Nanobody designs against a transposase IS200-like domain-containing protein from the Microgenomates group

Target sequence: MPYRQTVFTNGEYYHLTTRSIGENTAFPSTDDYSRAIEIINYYSRSSVPIRYSYFRRLSSKSQADLFASLKNFRVQIICFCLMPTHYHFIVKQSQDHGINHFIHDFQDSYVKYFNNLNSRHGALFQASFRAVHITSEEQFLHTCRYVHLNPYSSNLVKNYDGLTTYPWSSLPHYLNKINYPFISEDTASKMFKDRSIFLSFTLDHAQYQKTLEFLKHHTPGV

Starting nanobody, numbered sequentially like the target: QVQLQESGGGLVQAGGSLRLSCAASGNIRSFIQMGWYRQAPGKERELVAGIFTKDLTNYADSVKGRFTISRDNAKNTVYLQMNSLKPEDTAVYYCAVLIWEAGVSGSGKDYWGQGTQVTVSS

Predicted complex (target, then binder):
């Protein structure tokens, strides 16, 4: 399978996207989204000793002990959005090959889960993911806004209440409505100075056209 | 419609333990997050512990290592085991859930219990 030839640099920021094959629904139910979120939390850590499916079969005590030992991250996730047919991440790479390993392990784990559940085989996502290097605070803010507005711009949600409570993105995390332990707010604050400025930009400029105009020479993905 | 019933609050001496229970009506498999929040007099309500899945628990720094959140899907119940209680843990504790209502236009809905008083004497 072809992978992206771009070498990711530790300490740098990237917008990652991929789509399902044939625009097929990758996350048909709440349980499927929830499994994806669990997988993201697990594989954002470095050097996981066992597959996530085996981890889930451990006793609650063994799970807690093992997970507490996973202190290092190979990627620091700043923003994410899971859509029915694609996903977005904004990450900082923390370790050599961290992005490639994270995306590989996320997709491998989720696709095995999905295939087993639906009695299918083969790939679910396109063979390679798209990555855009984020090199400025302005690009970072517009890219985060684009990712967070995706459920609205795709008509998956119709209003502010739907957008700010969409559980399969990082927006409700930054609004203190859902608490995702894998989101690296400290890393994000280095790009936008403080959280209130970041949220104000995202929410006060909810007009999709402003973000699209800025990003049309820096298309975020797929 | 979701209804939440908390129980297990009360008065306890410092160093003691309490177990809060929150029974939910309806099917809690649709719950995105179940959590415990607390509000002390004159303070804002704060998250104490939340559970998204058995792998995604989150705790306030002030309670890490002392409090444990868990849920029993068969009983539609969320628990908060509170050990090594301190006077600063005194507050009204609220159970809350977030449900995502899918469909043509999805939206999240918050549901809250009435609260249960926890008082920790020195």
């Amino acid at each position: 399978m072809p992978y992206r030839q771009t070498v990711f640099t530790n300490g740098e920021y990237y917008h990652l996207t991929t789509r399902s094959i044939g625009e097929n629904t990758a996350f048909p139910s709440t349980d499927d989204y929830s499994r994806a979120i669990e997988i993201i939390n697990y594989y954002s850590r470095s050097s996981v000793p066992i597959r996530y499916s085996y981890f889930r079969r451990l006793s609650s005590k063994s799970q807690a002990d093992l997970f507490a030992s996973l202190k290092n991250f190979r990627v620091q996730i700043i923003c994410f959005c899971l859509m029915p047919t694609h996903y977005h991440f904004i990450v900082k790479q923390s370790q050599d090959h961290g992005i490639n390993h994270f995306i590989h392990d996320f997709q491998d784990s989720y696709v095995k889960y999905f295939n087993n559940l639906n009695s299918r085989h083969g790939a679910l996502f396109q063979a390679s993911f798209r990555a855009v290097h984020i090199t400025s605070e302005e690009q970072f803010l517009h890219t985060c806004r684009y990712v967070h507005l995706n459920p609205y711009s795709s008509n998956l949600v119709k209003n502010y209440d739907g957008l700010t409570t969409y559980p399969w993105s990082s927006l409700p995390h930054y609004l203190n409505k859902i608490n995702y332990p894998f989101i690296s707010e400290d890393t994000a604050s280095k790009m936008f100075k403080d959280r209130s400025i970041f949220l104000s930009f995202t929410l006060d400029h909810a007009q999709y056209q402003k973000t699209l105009e800025f990003l049309k020479h820096h298309t975020p993905g797929v | 419609q979701v209804q939440l019933q908390e129980s297990g609050g009360g008065l306890v001496q410092a160093g003691g333990s309490l177990r809060l229970s929150c029974a939910a009506s309806g099917n809690i498999r649709s719950f995105i997050q179940m959590g415990w929040y607390r509000q002390a007099p004159g303070k804002e309500r704060e998250l104490v512990a939340g559970i998204f899945t058995k792998d995604l628990t989150n705790y306030a720094d002030s309670v890490k290592g002392r409090f444990t959140i868990s849920r029993d899907n068969a009983k539609n119940t969320v628990y908060l085991q509170m050990n090594s209680l301190k006077p600063e843990d005194t507050a009204v504790y609220y159970c809350a859930v977030l449900i995502w209502e899918a469909g043509v236009s999805g939206s999240g809905k918050d549901y809250w219990g009435q609260g249960t008083q926890v008082t920790v004497s020195s």

All structures and binding effects described here are computed, and none is measured.

Design 1. Judged against the starting nanobody, Leu56→Ile, Glu101→Arg and Ser105→Asp together confer improved predicted binding. In CDR2, Ile56 keeps leucine's contacts with target Asn41 and Pro181 and adds Glu38, so the branched shape may suit this surface. In CDR3, residue 101 has no steady contact before or after, and Asp105 gives up serine's hold on target Lys158, only grazing Leu156 and Val157. Binder Leu98 and Asp110 gain target Pro167 and Lys177 respectively, while binder Trp100 loses Val157 and Thr165. No mutation can be credited alone, and all three carry forward.

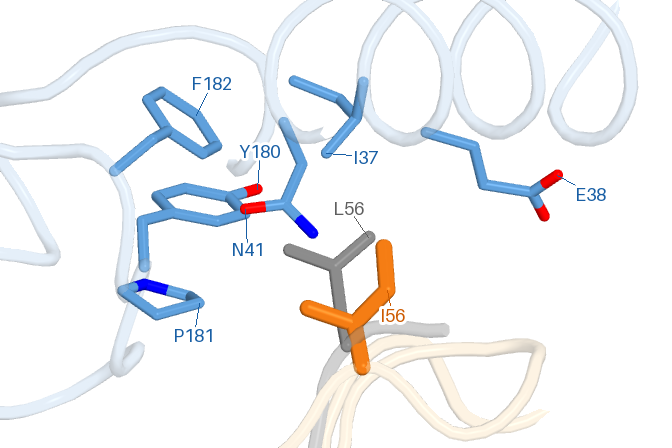
Leu56→Ile near target Glu38, Asn41 and Pro181, with the old side chain in gray, the new one in orange and target residues in blue. Throughout, dashed lines are the polar contacts of just the one model drawn; the discussion ignores those that don't recur across predictions.

Design 2. The Val104→Asp, Gly106→Pro variant is predicted to be an improved binder. The contacts do not explain why. CDR3 residue 104 has no steady partner in either form, and Pro106 brushes only target Leu156, where glycine also brushed Val157 and Tyr166. Proline may stiffen the loop, and aspartate may suit an exposed position better than valine. Both mutations join the running best.

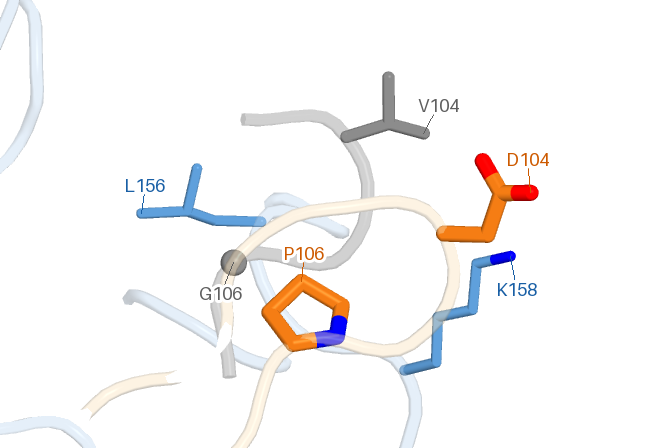
Val104→Asp and Gly106→Pro with target Leu156 and Lys158.

Design 3. Predicted binding with Ile32→Phe, Lys54→Arg and Gly108→Thr worsens sharply. No reliable bound structure emerges, so only the old contacts are known. Ile32 in CDR1 rests on target Pro167 and Trp168, Lys54 in CDR2 has no steady partner, and the backbone of Gly108 in CDR3 hydrogen-bonds to target Thr165. Added bulk at 32 or 108 could disturb the fit. The running best is unchanged.

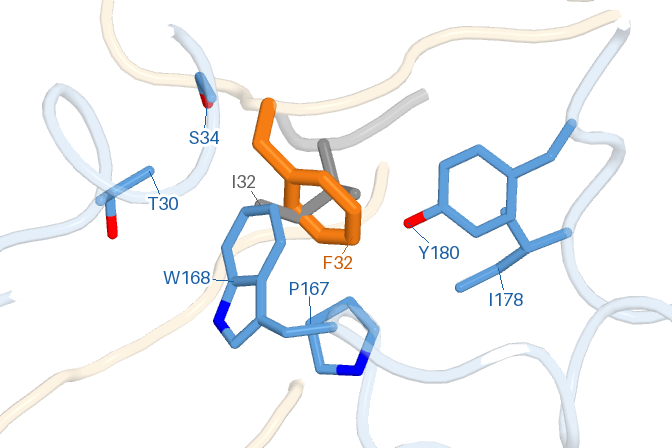
Ile32→Phe near target Pro167, Trp168, Ile178 and Tyr180.

Design 4. Against the running best, Leu98→Ala and Asp110→Glu, both in CDR3, confer greatly diminished predicted binding. Alanine loses leucine's contact with target Ile178, while the longer Glu110 reaches target Lys177. Binder Trp100 leaves target Tyr166 for Thr30 and Tyr33, and binder Gln33 gains packing against Asn179. The new contacts plausibly fail to make up for lost hydrophobic support at 98. Neither mutation is kept.

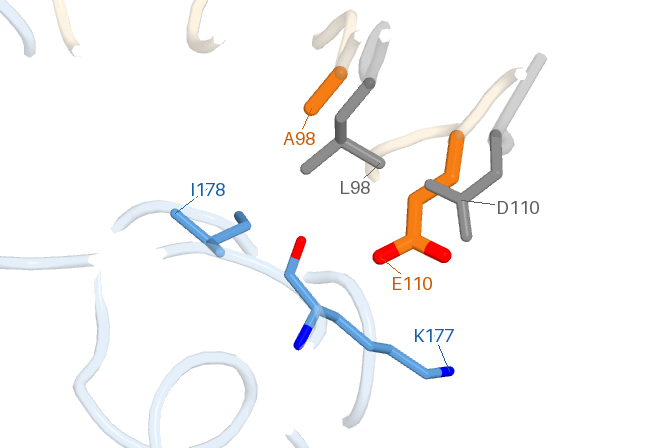
Leu98→Ala and Asp110→Glu with target Lys177 and Ile178.

Design 5. For the Thr53→Tyr, Ile56→Tyr variant, the predicted verdict is a severely impaired binder. Threonine only skims target Ser34 and Glu38, whereas Tyr53 lies against Thr30, Asp31 and Ser34 and hydrogen-bonds to Asp31. Tyr56, however, keeps only target Pro181, losing Ile37, Glu38 and Asn41. Binder Phe52 and Asn58 also lose target Trp168 and Pro181 respectively. Two new rings may be too bulky for CDR2 to sit closely against the target helix. Both are dropped.

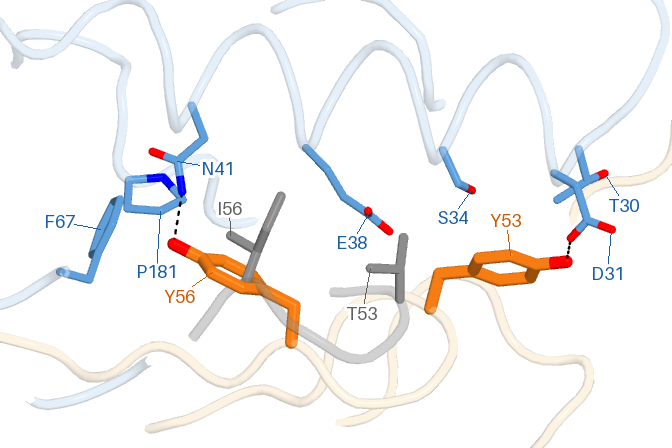
Thr53→Tyr and Ile56→Tyr with target Asp31, Ser34, Glu38, Asn41 and Pro181.

Design 6. With Gln33→Leu, Thr57→Val and Gly108→Gln, predicted binding falls steeply, and the complex cannot be modelled with confidence. In the running best, Gln33 in CDR1 lies against target Ile178, Thr57 in CDR2 just brushes Pro181, and Gly108 bonds to Thr165. Leucine removes a polar amide and glutamine may crowd a close backbone approach, but their effects cannot be separated. None is retained.

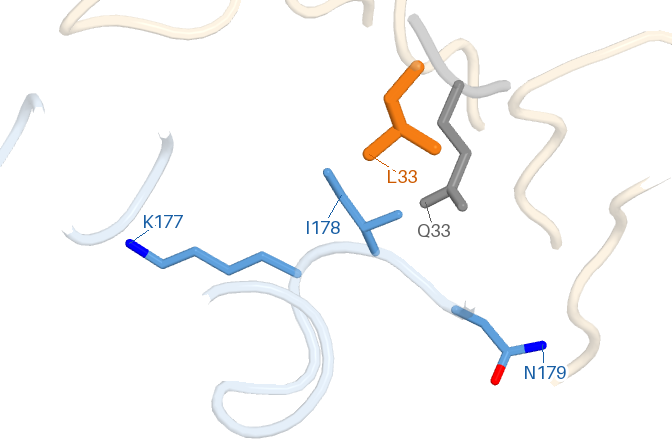
Gln33→Leu beside target Lys177, Ile178 and Asn179.

Design 7. Compared with the running best, the CDR2 mutations Phe52→Trp, Thr57→Ile and Asn58→Asp are predicted to confer much weaker binding. There is no trustworthy pose to inspect. Beforehand, Phe52 sits against target Ile37, Trp168 and Tyr180, Thr57 is marginal, and Asn58 contacts Asn179 and Pro181. Tryptophan may overfill the site, and aspartate puts a charge against uncharged partners. The running best stands.

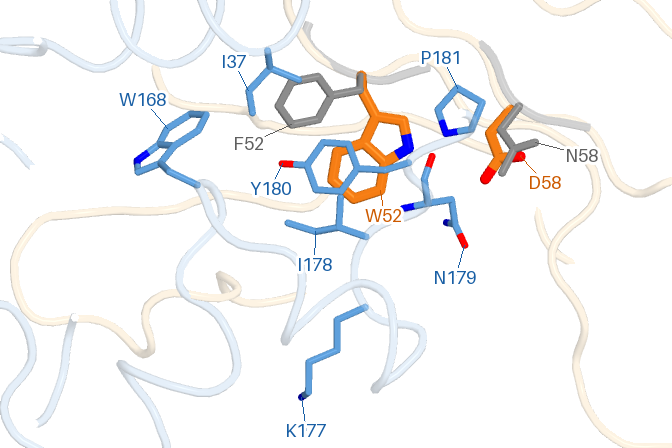
Phe52→Trp and Asn58→Asp, laid onto the earlier design's pose, with target Ile37, Trp168, Asn179, Tyr180 and Pro181.

Design 8. The variant carrying Phe52→Ile, Thr53→Ala and Lys54→Arg is computed to be an improved binder. Ile52 trades target Ile37 and Trp168 for Ile178 and Asn179, keeping Tyr180. Ala53 settles against target Ser34 and Glu38, which threonine only skimmed. Where lysine had no steady partner, Arg54 hydrogen-bonds to target Gln63, bonds through its backbone to Glu38, and lies against Arg56 despite their like charges. Binder Asn58 exchanges target Pro181 for a hydrogen bond to the Asn179 backbone. Smaller side chains at 52 and 53 may let CDR2 sit closer, and Arg54's presence here suggests that it was not the main problem in design 3. All three carry forward.

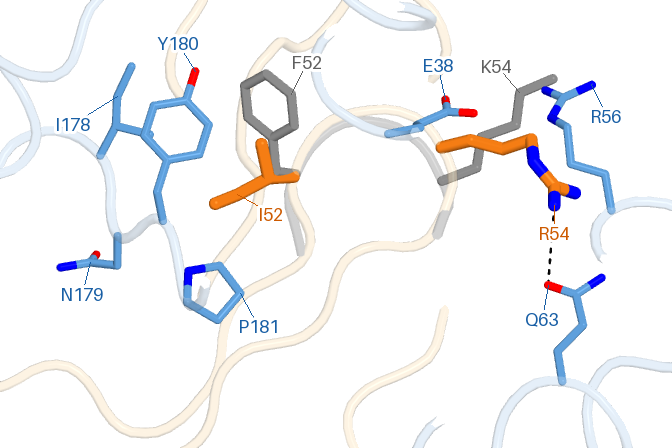
Phe52→Ile and Lys54→Arg with target Glu38, Arg56, Gln63, Ile178, Asn179 and Tyr180.

Design 9. Modelled binding with Ile32→Phe and Gly108→Thr worsens greatly. Ile32 now contacts only target Pro167, and phenylalanine adds Trp168, Ile178 and Tyr180. Thr108 bonds to the backbone of target Thr165, replacing the bond from glycine's own backbone. However, binder Gln33 loses its hydrogen bond to target Asn179, framework Leu47 leaves that same residue, and binder Ile56 leaves Glu38. The extra bulk may displace neighbouring contacts. Both mutations are discarded.

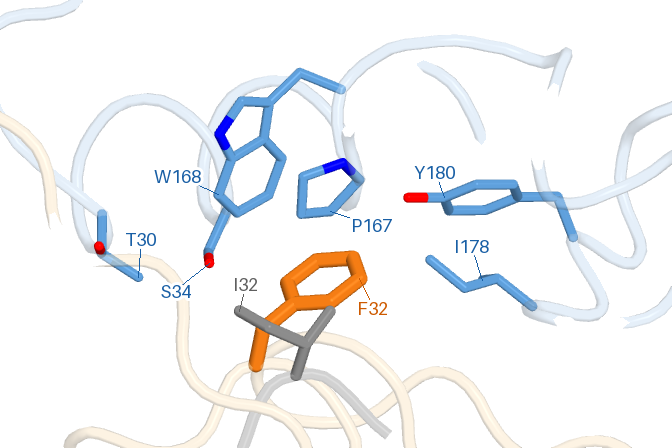
Ile32→Phe with target Pro167, Trp168, Ile178 and Tyr180.

Design 10. Relative to the running best, Ile32→Arg, Ile52→Val and Asn58→Asp confer far poorer predicted binding, with no dependable bound arrangement. Arginine would bring a charge to the nonpolar contact with target Pro167, and valine would offer less surface to target residues 178 to 180. Aspartate lacks the amide with which binder Asn58 can donate a hydrogen bond to the target's Asn179 backbone. Any of these could contribute, and none is kept.

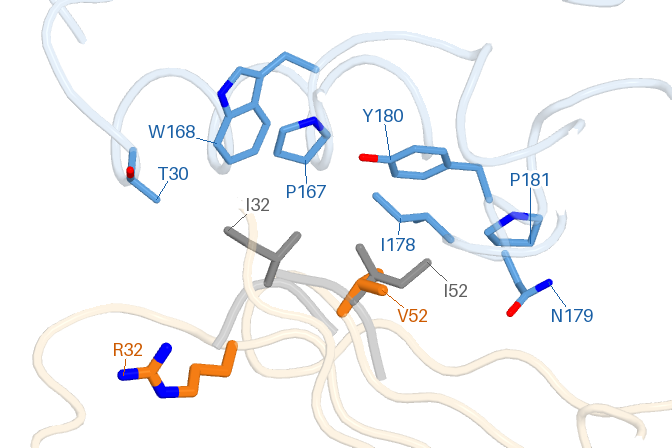
Ile32→Arg and Ile52→Val, laid onto the earlier design's pose, with target Pro167, Trp168, Ile178, Asn179 and Tyr180.

Design 11. For Ile32→Val, Gln33→Asn and Asp104→Tyr, the computed verdict is a badly impaired binder. The nanobody shifts on the target. Val32 leaves target Pro167 and only grazes Asp31 and Ser34. Gln33 contacts target Ile178 and hydrogen-bonds to the backbones of Lys177 and Asn179, whereas Asn33 merely brushes Thr30. Residue 104 stays peripheral, moving from target Lys158 toward Leu156 and Val157. Binder Ile52, Arg54 and Asn58 each lose a contact too. The shorter CDR1 side chains may lack the reach to anchor the pose. The running best remains.

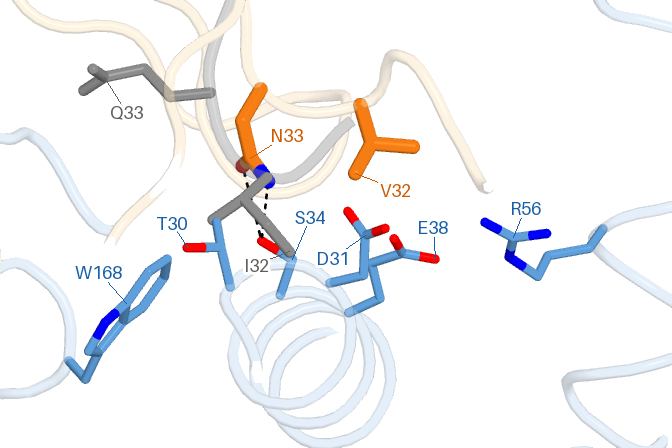
Ile32→Val and Gln33→Asn, with the old binder laid onto the new pose, near target Thr30, Asp31 and Ser34.

Design 12. Predicted binding with Leu98→Val and Gly108→Lys drops markedly, and no credible pose is found. Valine may fall short of target Ile178, which leucine reaches, while lysine adds bulk and charge where glycine's backbone meets target Thr165. The pattern fits the other losses at these positions, although neither is changed alone. Both mutations are left behind.

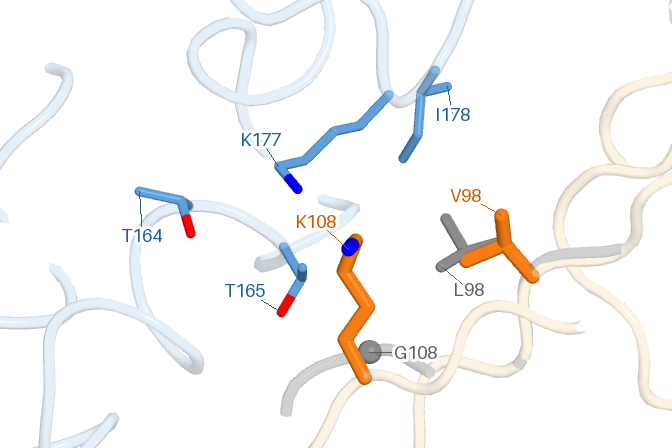
Leu98→Val and Gly108→Lys, laid onto the earlier design's pose, with target Thr164, Thr165, Lys177 and Ile178.

Design 13. Judged against the running best, Ile32→Phe and Gly103→Thr confer greatly diminished predicted binding. Phe32 again extends from target Pro167 to Trp168, Ile178 and Tyr180, and CDR3 residue 103 has no steady contact in either form. Binder Arg54 loses its backbone bond to target Glu38, and binder Trp100 loses Val157. The ring may unsettle the interface, or threonine may restrict a loop shape that glycine allows. Neither carries forward.

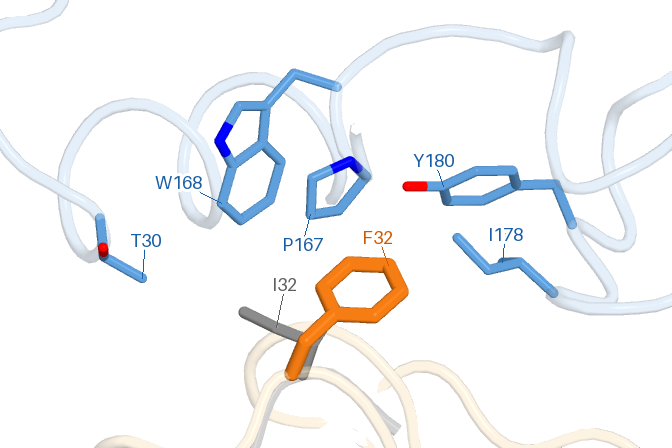
Ile32→Phe among target Thr30, Pro167, Trp168, Ile178 and Tyr180.

Design 14. The Ser30→Gly, Ile32→Phe variant is predicted to be an impaired binder. In CDR1, Gly30 lightly touches target Thr30, where serine has no steady contact, and Phe32 makes the same broader contacts as before. The contacts do not account for the decline. Every design containing Phe32 fares worse, which suggests that it fits poorly, though it is never tested alone. Both mutations are dropped.

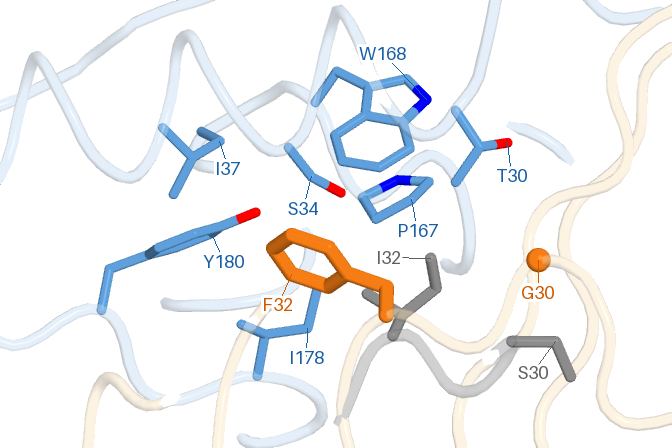
Ser30→Gly and Ile32→Phe with target Thr30, Pro167, Trp168, Ile178 and Tyr180.

Design 8 is the overall best, with a confidently modelled interface and far better predicted binding than the starting nanobody. It carries Phe52→Ile, Thr53→Ala, Lys54→Arg, Leu56→Ile, Glu101→Arg, Val104→Asp, Ser105→Asp and Gly106→Pro.

Final sequence: QVQLQESGGGLVQAGGSLRLSCAASGNIRSFIQMGWYRQAPGKERELVAGIIARDITNYADSVKGRFTISRDNAKNTVYLQMNSLKPEDTAVYYCAVLIWRAGDDPSGKDYWGQGTQVTVSS

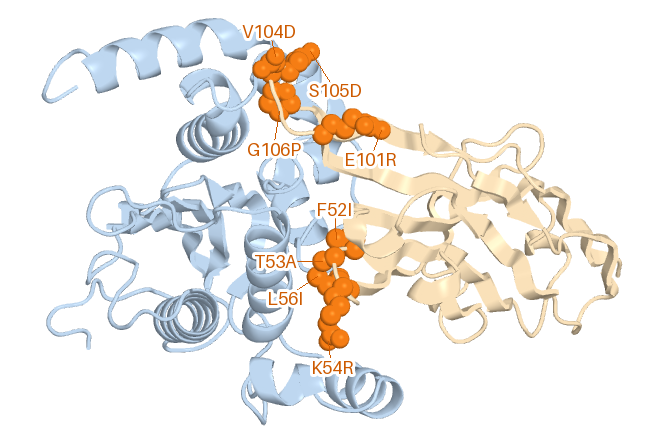
The whole final complex, with the target in pale blue, the binder in pale orange and side chains that differ from the start as orange spheres.

The predictions favor a binder that holds the target loop from Lys177 to Pro181 with both nonpolar packing and hydrogen bonds to its backbone. Binder Leu47, Ile52 and Leu98 supply packing, and the amides of Gln33 and Asn58 supply the bonds. Along the target helix from Ser34 to Asn41, they favor a small residue at binder position 53 and a branched aliphatic one at 56, with Arg54 reaching target Gln63. Around target Val157 to Pro167, the favored binder keeps a medium aliphatic side chain at 32, the large ring of Trp100 and glycine at 108, with Asp105 hydrogen-bonding to target Asn159.

Since mutations always come in groups, the cautions are inferences. The predictions disfavor replacing binder Ile32 or Gly108, shortening Gln33 or Leu98, putting aspartate at 58, and adding larger rings at 52, 53 or 56. Extra contacts from one bulky side chain often come with losses elsewhere, so the fit of the whole interface is the better guide.